The target is an SMI1/KNR4 family protein.

Target sequence: MPGAMTSSAPQLPPDDLSEFEHGLAALPGGYMEGHFQDQPWGVTIKRSADGKRIWLYGEELGGTDVVSFNLYVLSGASLTLKPCEMSSSKVVDFVLGFRLAPTLRPA

Starting nanobody, numbered sequentially rather than by an antibody scheme: EVQLLESGGGEVQPGGSLRLSCAASGFDFKSSGMSWYRQAPGKQREWVSVILKRGPTSYAESVKGRFTISRDNAKNTLYLQMSSLRAEDTAVYYCTSYVKLGPGSSRTIRYWGQGTLVTVKP

Co-folded model of the target and the binder:
Amino acid sequence: MPGAMTSSAPQLPPDDLSEFEHGLAALPGGYMEGHFQDQPWGVTIKRSADGKRIWLYGEELGGTDVVSFNLYVLSGASLTLKPCEMSSSKVVDFVLGFRLAPTLRPA
Amino acid sequence: EVQLLESGGGEVQPGGSLRLSCAASGFDFKSSGMSWYRQAPGKQREWVSVILKRGPTSYAESVKGRFTISRDNAKNTLYLQMSSLRAEDTAVYYCTSYVKLGPGSSRTIRYWGQGTLVTVKP
């Protein structure tokens, strides 16, 4: 595992842990578009082949906001969330509130 | 006025290469993620590639390794370099971006270009 052992990493809030895991697992890998707080967002998710690392990068399309984090899956199904210079609550709120876009419109 | 104008389409033999351009104006190009889509005759429009404003790029599986998206922020231009072209790449290619309308606005509109036709001869 890159970085410190489990005791030195930020922990997910206990009441959000199950919902965050399920919300993230429901999203496909690769690039996708959707909405968060009624704004369009572009999101890329990469999952390592061994399932132990998930990376997410998202940006508000036409705006300035971003979300980025790594999630490490540790032994015993423990998780370590490492946001990229933002709070854990921000990345959790994003994953729980992001909705995939349904259909693209032709020109 | 927001404008997106594609060019560079044409006829090419299988295995050939083309470079598409999308000239953008009327919005802050460097601060916008940009995408290419394509629509083959009789098919739904499909996503091809994206370049996000902070640099990440992604590609549809059908074009990975053959197409490269890039941008030139000084020229307000998006590019799609296509190589190893196949008959199934025949389509009208569109560039697209989301643009916020006005300062502090929650209104964000997706704009599309008119498209440029790429034909890969059988």
């Amino acid at each position: 595992m890159p970085g410190a052992m489990t005791s030195s990493a930020p922990q997910l809030p206990p009441d959000d842990l199950s919902e965050f895991e399920h919300g993230l697992a429901a999203l496909p890998g690769g690039y996708m578009e959707g909405h968060f707080q009624d704004q369009p967002w572009g999101v890329t998710i990469k999952r390592s082949a061994d399932g132990k690392r998930i990376w997410l990068y998202g940006e508000e399309l036409g705006g300035t906001d971003v979300v980025s984090f790594n999630l490490y899956v540790l032994s015993g199904a423990s998780l370590t969330l490492k946001p990229c210079e933002m709070s854990s609550s921000k990345v959790v709120d994003f994953v729980l509130g992001f909705r995939l876009a349904p259909t693209l419109r032709p020109a | 006025e927001v404008q997106l104008l594609e060019s560079g389409g044409g006829e090419v033999q299988p295995g050939g290469s083309l470079r598409l351009s999308c000239a953008a104006s009327g919005f802050d190009f460097k601060s916008s993620g940009m995408s290419w889509y394509r629509q083959a005759p009789g098919k739904q429009r499909e996503w091809v590639s994206v370049i996000l404003k902070r640099g990440p790029t992604s590609y549809a599986e059908s074009v990975k390794g053959r197409f490269t998206i890039s941008r030139d922020n000084a020229k307000n231009t998006l590019y799609l370099q296509m190589s190893s072209l196949r008959a199934e790449d025949t389509a009208v290619y569109y560039c697209t971006s989301y643009v916020k309308l006005g300062p502090g606005s929650s209104r964000t509109i997706r704009y599309w270009g008119q498209g440029t036709l790429v034909t890969v001869k059988p």

All structures and binding outcomes described here were predicted by a model, and none was measured.

The first variant, L52F in the binder's CDR2, was predicted to bind better than the starting design. Leucine had rested against target Y31, Y57 and E59, and phenylalanine kept those contacts while also reaching G42 and V43. Glycine has no side chain, so the larger ring probably filled an open space over that strand. Although binder T108 lost a hydrogen bond to target Q39, L52F was carried forward.

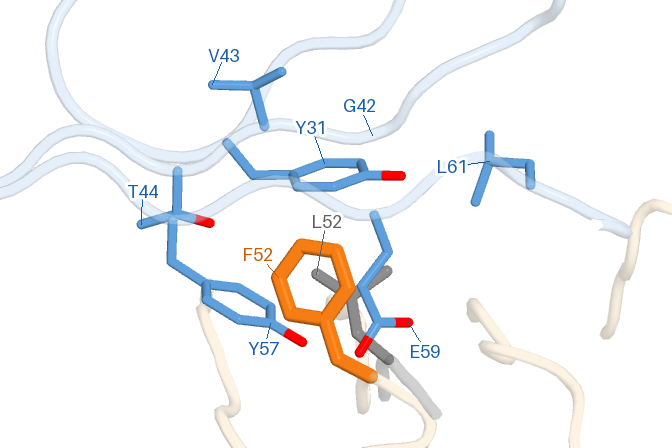
L52F near target Y31, G42, V43, Y57 and E59, with the old side chain in gray, the new one in orange and target residues in blue. Only one of the repeated predictions is pictured each time, with dashes for its possible hydrogen bonds; the text counts only contacts that most of the models share.

Adding R54L left predicted binding about the same. Leucine kept the contact with target Y57 and the backbone hydrogen bond to E59, but no longer reached V66. This suggested that the arginine's charge mattered little, though R54 stayed in the design.

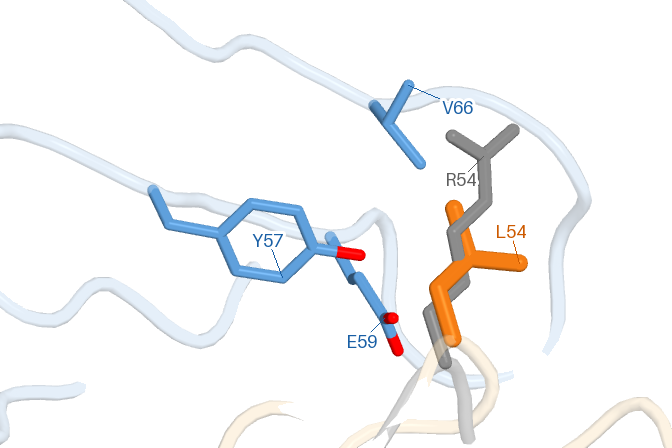
R54L beside target Y57, E59 and V66.

A variant combining F52L, R54F and R110K was predicted to bind far worse than the best design so far. Leucine at 52 lost target G42, V43 and Y57, and phenylalanine at 54 also left Y57. In CDR3, lysine failed to keep the salt bridge from binder R110 to target E33. Undoing L52F probably contributed, but the cost could not be divided among the mutations.

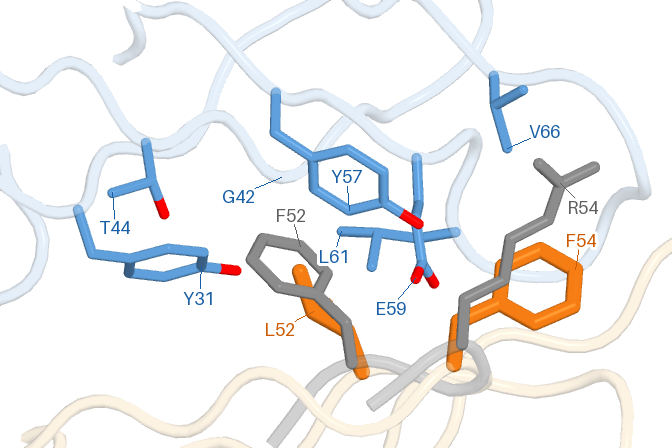
F52L and R54F with target Y31, G42, Y57, E59 and V66.

With F52M, R54K and S58A together, predicted binding held steady, and none was adopted. Methionine covered the same target residues as phenylalanine, plus T44, hinting that hydrophobic reach mattered more at 52 than an aromatic ring. Lysine at 54 stayed against target Y57 and V66 but lost the backbone hydrogen bond to E59, while binder K53 lost its salt bridge to that glutamate. Alanine at 58, like serine, only grazed the target.

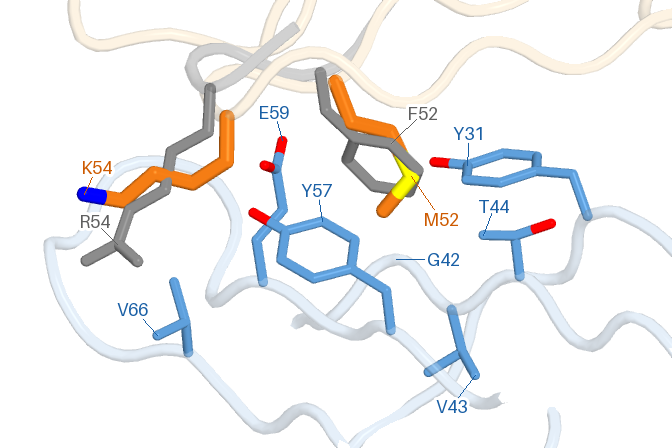
F52M and R54K among target Y31, G42, V43, T44, Y57 and V66.

The combination of F52K, K53Y and S58G made predicted binding far worse. Lysine at 52 left target Y31, G42, V43 and Y57, touching only E59 and L61, plausibly because a charged tip suited that largely nonpolar patch poorly. Tyrosine at 53 gave up the salt bridge to target E59 and the hydrogen bond to the G63 backbone, and glycine at 58 made no lasting contact. New hydrogen bonds elsewhere, to target L61 and Q39, did not compensate.

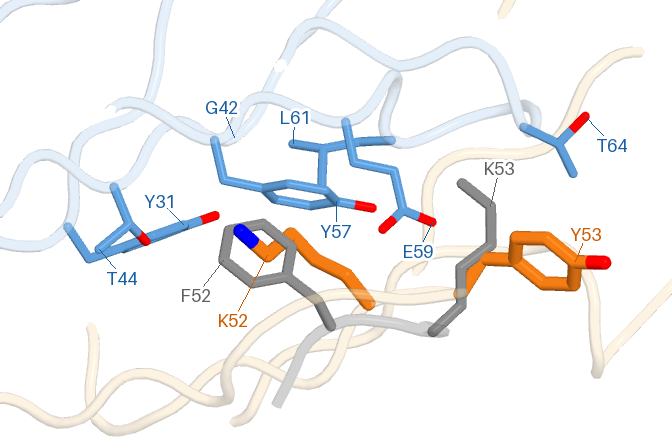
F52K and K53Y near target Y31, Y57, E59, L61 and T64.

On its own, R54I was predicted to bind worse. Isoleucine still touched target Y57 but lost both the V66 contact and the backbone hydrogen bond to E59, whereas leucine and lysine had each preserved one of them. Its branch close to the backbone may have made it harder for the loop to settle against the target.

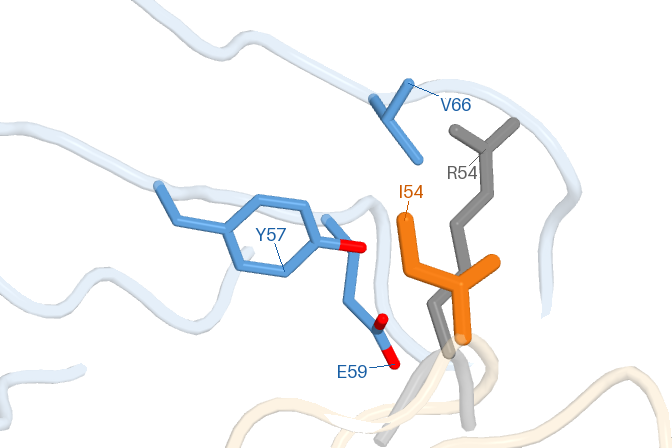
R54I alongside target Y57, E59 and V66.

Next came K53R, which was predicted to bind better and joined L52F in the best design so far. Lysine had formed a salt bridge with target E59 and a hydrogen bond to the G63 backbone. Arginine instead lay against target T64 and bonded to its backbone, while keeping its own backbone bond to E59. Elsewhere, binder E46 met target R105, and binder R54 slipped off target V66. Since the charge was unchanged, the gain may have come from fit.

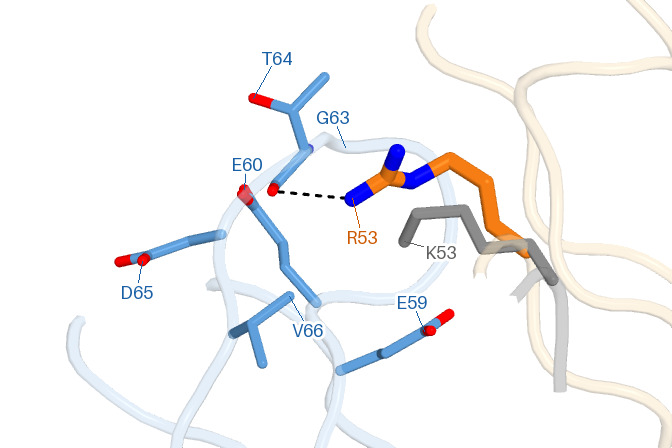
K53R with target E59, G63 and T64.

Introducing G33A, S58D and S106R together also gave better predicted binding, and all three were kept. Serine at 58 had by now formed a hydrogen bond to target T44. Aspartate retained it, settled against that threonine and added a bond to the target's Y31 backbone, a natural role for a carboxylate. Nearby, binder F52 reached target T44, binder P56 met target W55, and binder T57 gained a backbone hydrogen bond to target K46. The binder's new A33 and R106 only brushed the surface, making S58D the likeliest contributor, although no variant isolated it.

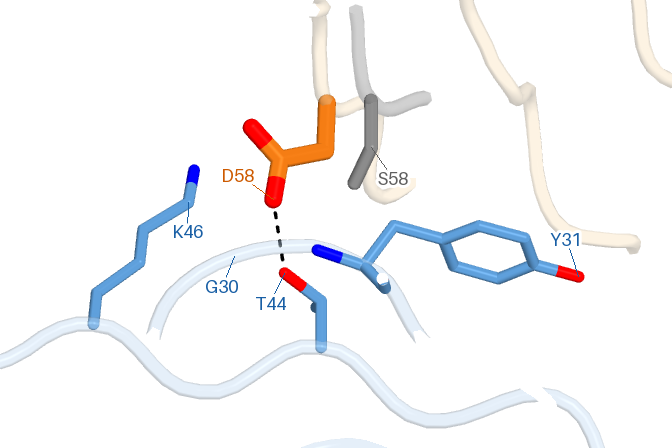
S58D beside target G30, Y31, T44 and K46.

The CDR1 mutation S35Y led to worse predicted binding. Serine had scarcely reached target Y31, while tyrosine leaned on it and formed a hydrogen bond. However, binder Y98 traded target P40 for E33, and binder Q44 lost its hydrogen bond to target R105. The added bulk may have bought local contact at the expense of the wider fit.

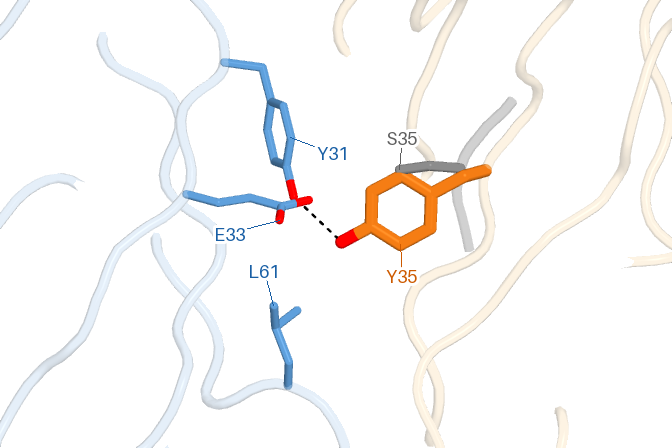
S35Y near target Y31, E33 and L61.

A variant carrying F52I, Y98W and R106L was predicted to bind far worse. Isoleucine at 52 fell short of target G42, V43 and T44, and binder Q44, T57 and D58 each lost a hydrogen bond. Tryptophan at 98 kept target P40 and L61 and bonded to E33, while leucine at 106 gained a backbone bond to target Q39. The losses again pointed toward position 52, though the other mutations may have shared the blame.

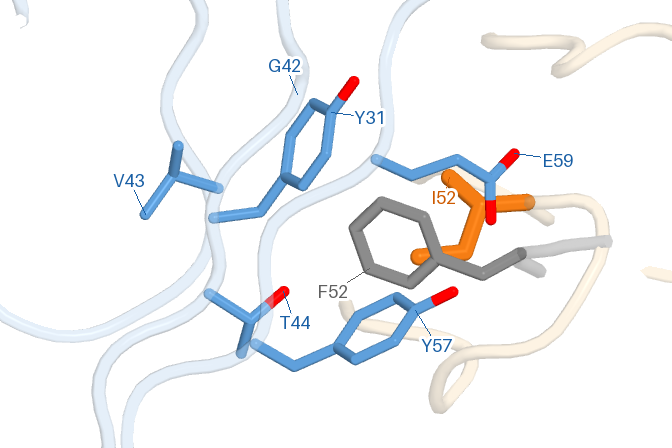
F52I among target Y31, G42, V43, T44, Y57 and E59.

Restoring lysine with R53K made no appreciable difference to predicted binding, so arginine remained. Lysine rested on target E59 instead of T64 and formed hydrogen bonds to the backbones of target G63 and T64. Arginine's earlier advantage apparently depended on the rest of the design, perhaps because lysine could now also reach the T64 backbone.

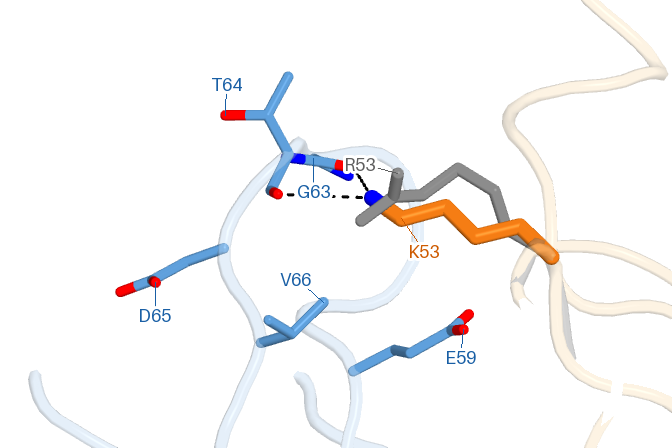
R53K next to target E59, G63 and T64.

Together, R53E, Y98F and R106S were predicted to bind about as well as the best design so far. Phenylalanine at 98 held target P40 and L61, suggesting that the tyrosine hydroxyl was dispensable, and position 106 stayed peripheral. Glutamate at 53 kept the backbone bond to target E59, but lost T64 and placed a negative charge near E59. The contacts did not explain why this carried no evident cost.

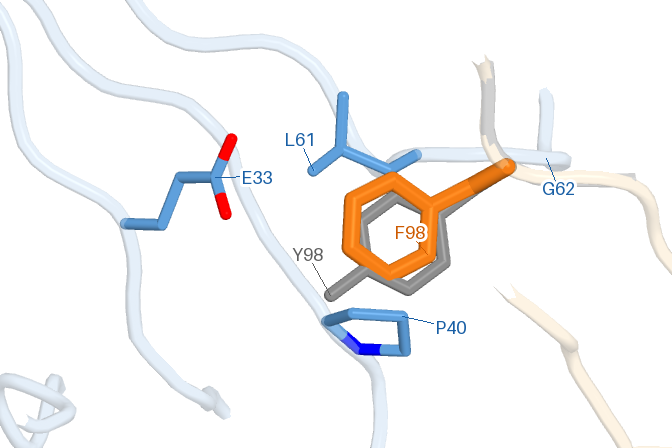
Y98F with target E33, P40, L61 and G62.

Predicted binding was essentially unchanged by T108V in CDR3. Valine, similar in shape to threonine, stayed against target P40 and also touched G62, while binder K100 lost its salt bridge to target E60. These changes may have offset each other or simply been minor, and threonine was retained.

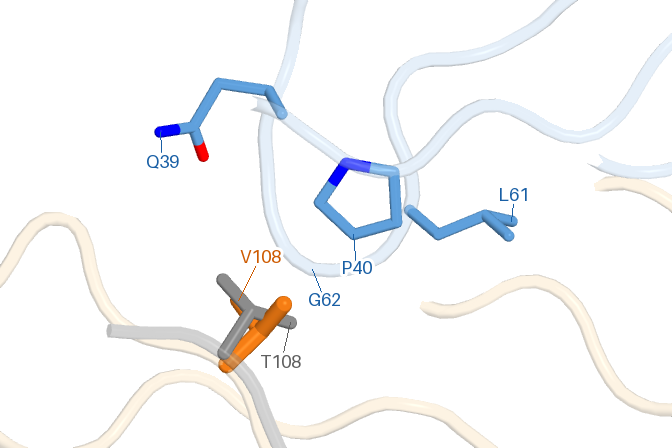
T108V near target Q39, P40, L61 and G62.

The variant with K30S, P56I and T108P came out level with the best design so far in predicted binding. Position 30 had no stable contact either way, isoleucine at 56 took over proline's place against target W55 and Y57, and proline at 108 still met target P40. Binder R53 and R54 gained contacts while T57 and K100 lost polar ones, with no apparent net effect.

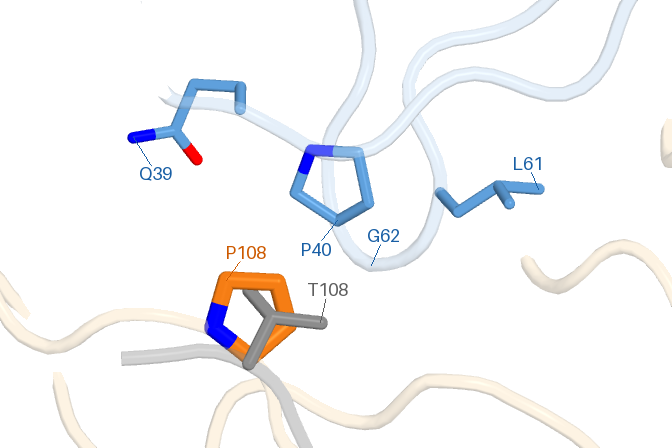
T108P beside target Q39, P40, L61 and G62.

Combining R54S, P56I and I109P produced neither better nor worse predicted binding. Serine at 54 exchanged target V66 for contact and a hydrogen bond with Y57, and preserved the backbone bond to E59. Isoleucine at 56 again covered target W55 and Y57, and position 109 made no steady contact. Polar contacts elsewhere were both gained and lost, but a long side chain at 54 seemed unnecessary.

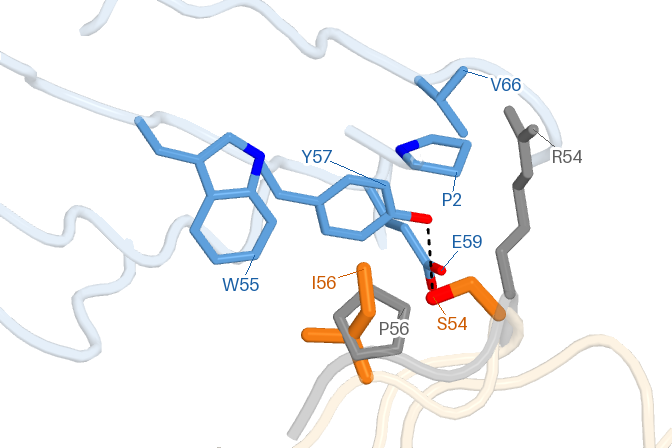
R54S and P56I with target W55, Y57, E59 and V66.

In CDR1, S31I had little effect on predicted binding. Both serine and isoleucine merely skimmed target G63, so the larger hydrophobic group probably had little surface to cover.

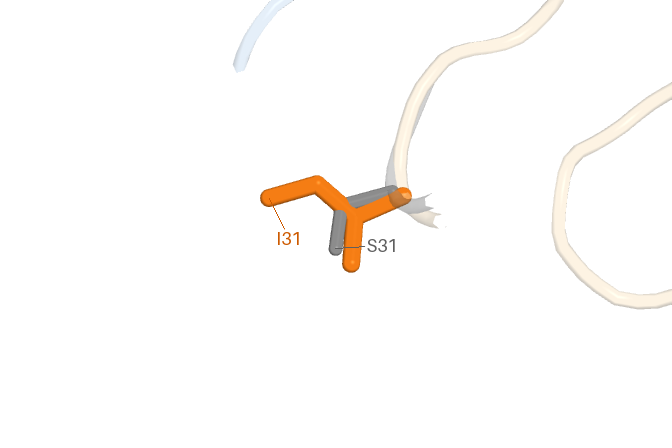
S31I, with no target residue close enough to be drawn.

After R106V, predicted binding stayed about where it was. Valine, like arginine, made only glancing contact with target Q39. This supported the idea that S106R had contributed little when it arrived with G33A and S58D.

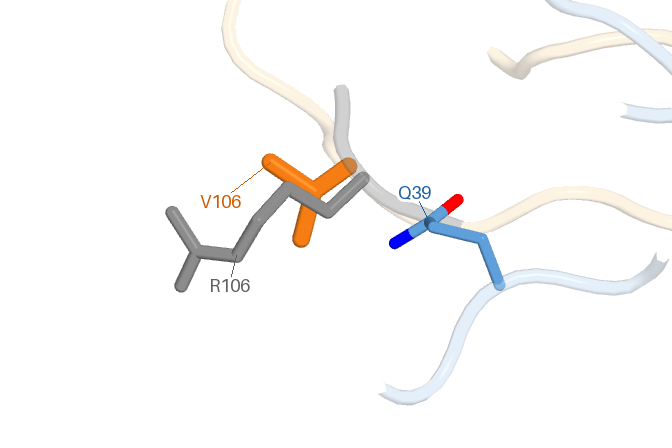
R106V near target Q39.

The T108E variant was predicted to bind on a par with the best design so far and was not adopted. Glutamate kept target P40 and added G62, but sat near the like charge of target E60, and binder K100 lost its salt bridge there. That bridge had also vanished with valine and proline at 108, so repulsion need not have been the cause.

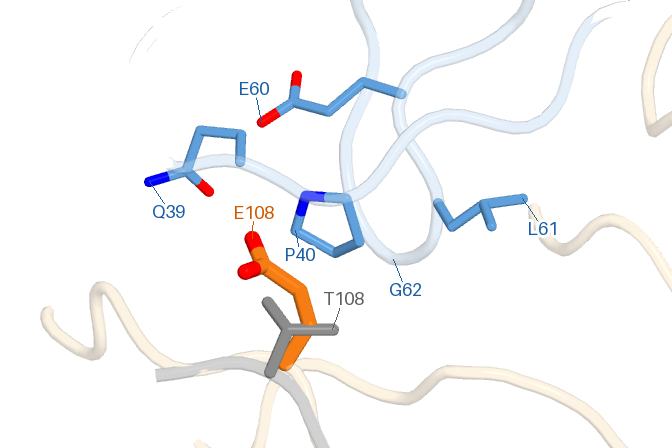
T108E among target P40, E60, L61 and G62.

The best design overall carried G33A, L52F, K53R, S58D and S106R. It was predicted to bind far better than the starting nanobody, with a confidently modelled interface.

Final sequence: EVQLLESGGGEVQPGGSLRLSCAASGFDFKSSAMSWYRQAPGKQREWVSVIFRRGPTDYAESVKGRFTISRDNAKNTLYLQMSSLRAEDTAVYYCTSYVKLGPGSRRTIRYWGQGTLVTVKP

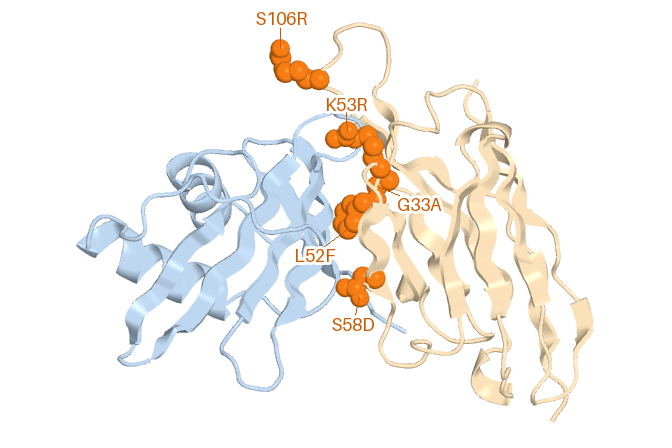
The final complex, with the target in pale blue, the binder in pale orange and side chains that differ from the start as orange spheres.

Against this target, the predictions favored an interface centered on CDR2. Binder position 52 called for a hydrophobic side chain able to span target Y31 and Y57 and reach G42 and V43, such as phenylalanine or possibly methionine. Arginine suited 53, although lysine matched it later, and aspartate at 58 probably helped through hydrogen bonds to target Y31 and T44. Position 54 accepted varied side chains, while proline or isoleucine at 56 covered target W55 and Y57.

Around that core, the favored design placed an aromatic ring at binder 98 against target P40 and L61, paired binder R110 with target E33, and laid framework residues including W47 along target R105 to A107. Binder positions 30, 31, 106, 108 and 109 tolerated the substitutions tried without benefit. The predictions argued against shorter branched or charged residues at 52, isoleucine at 54, and a bulky tyrosine at 35.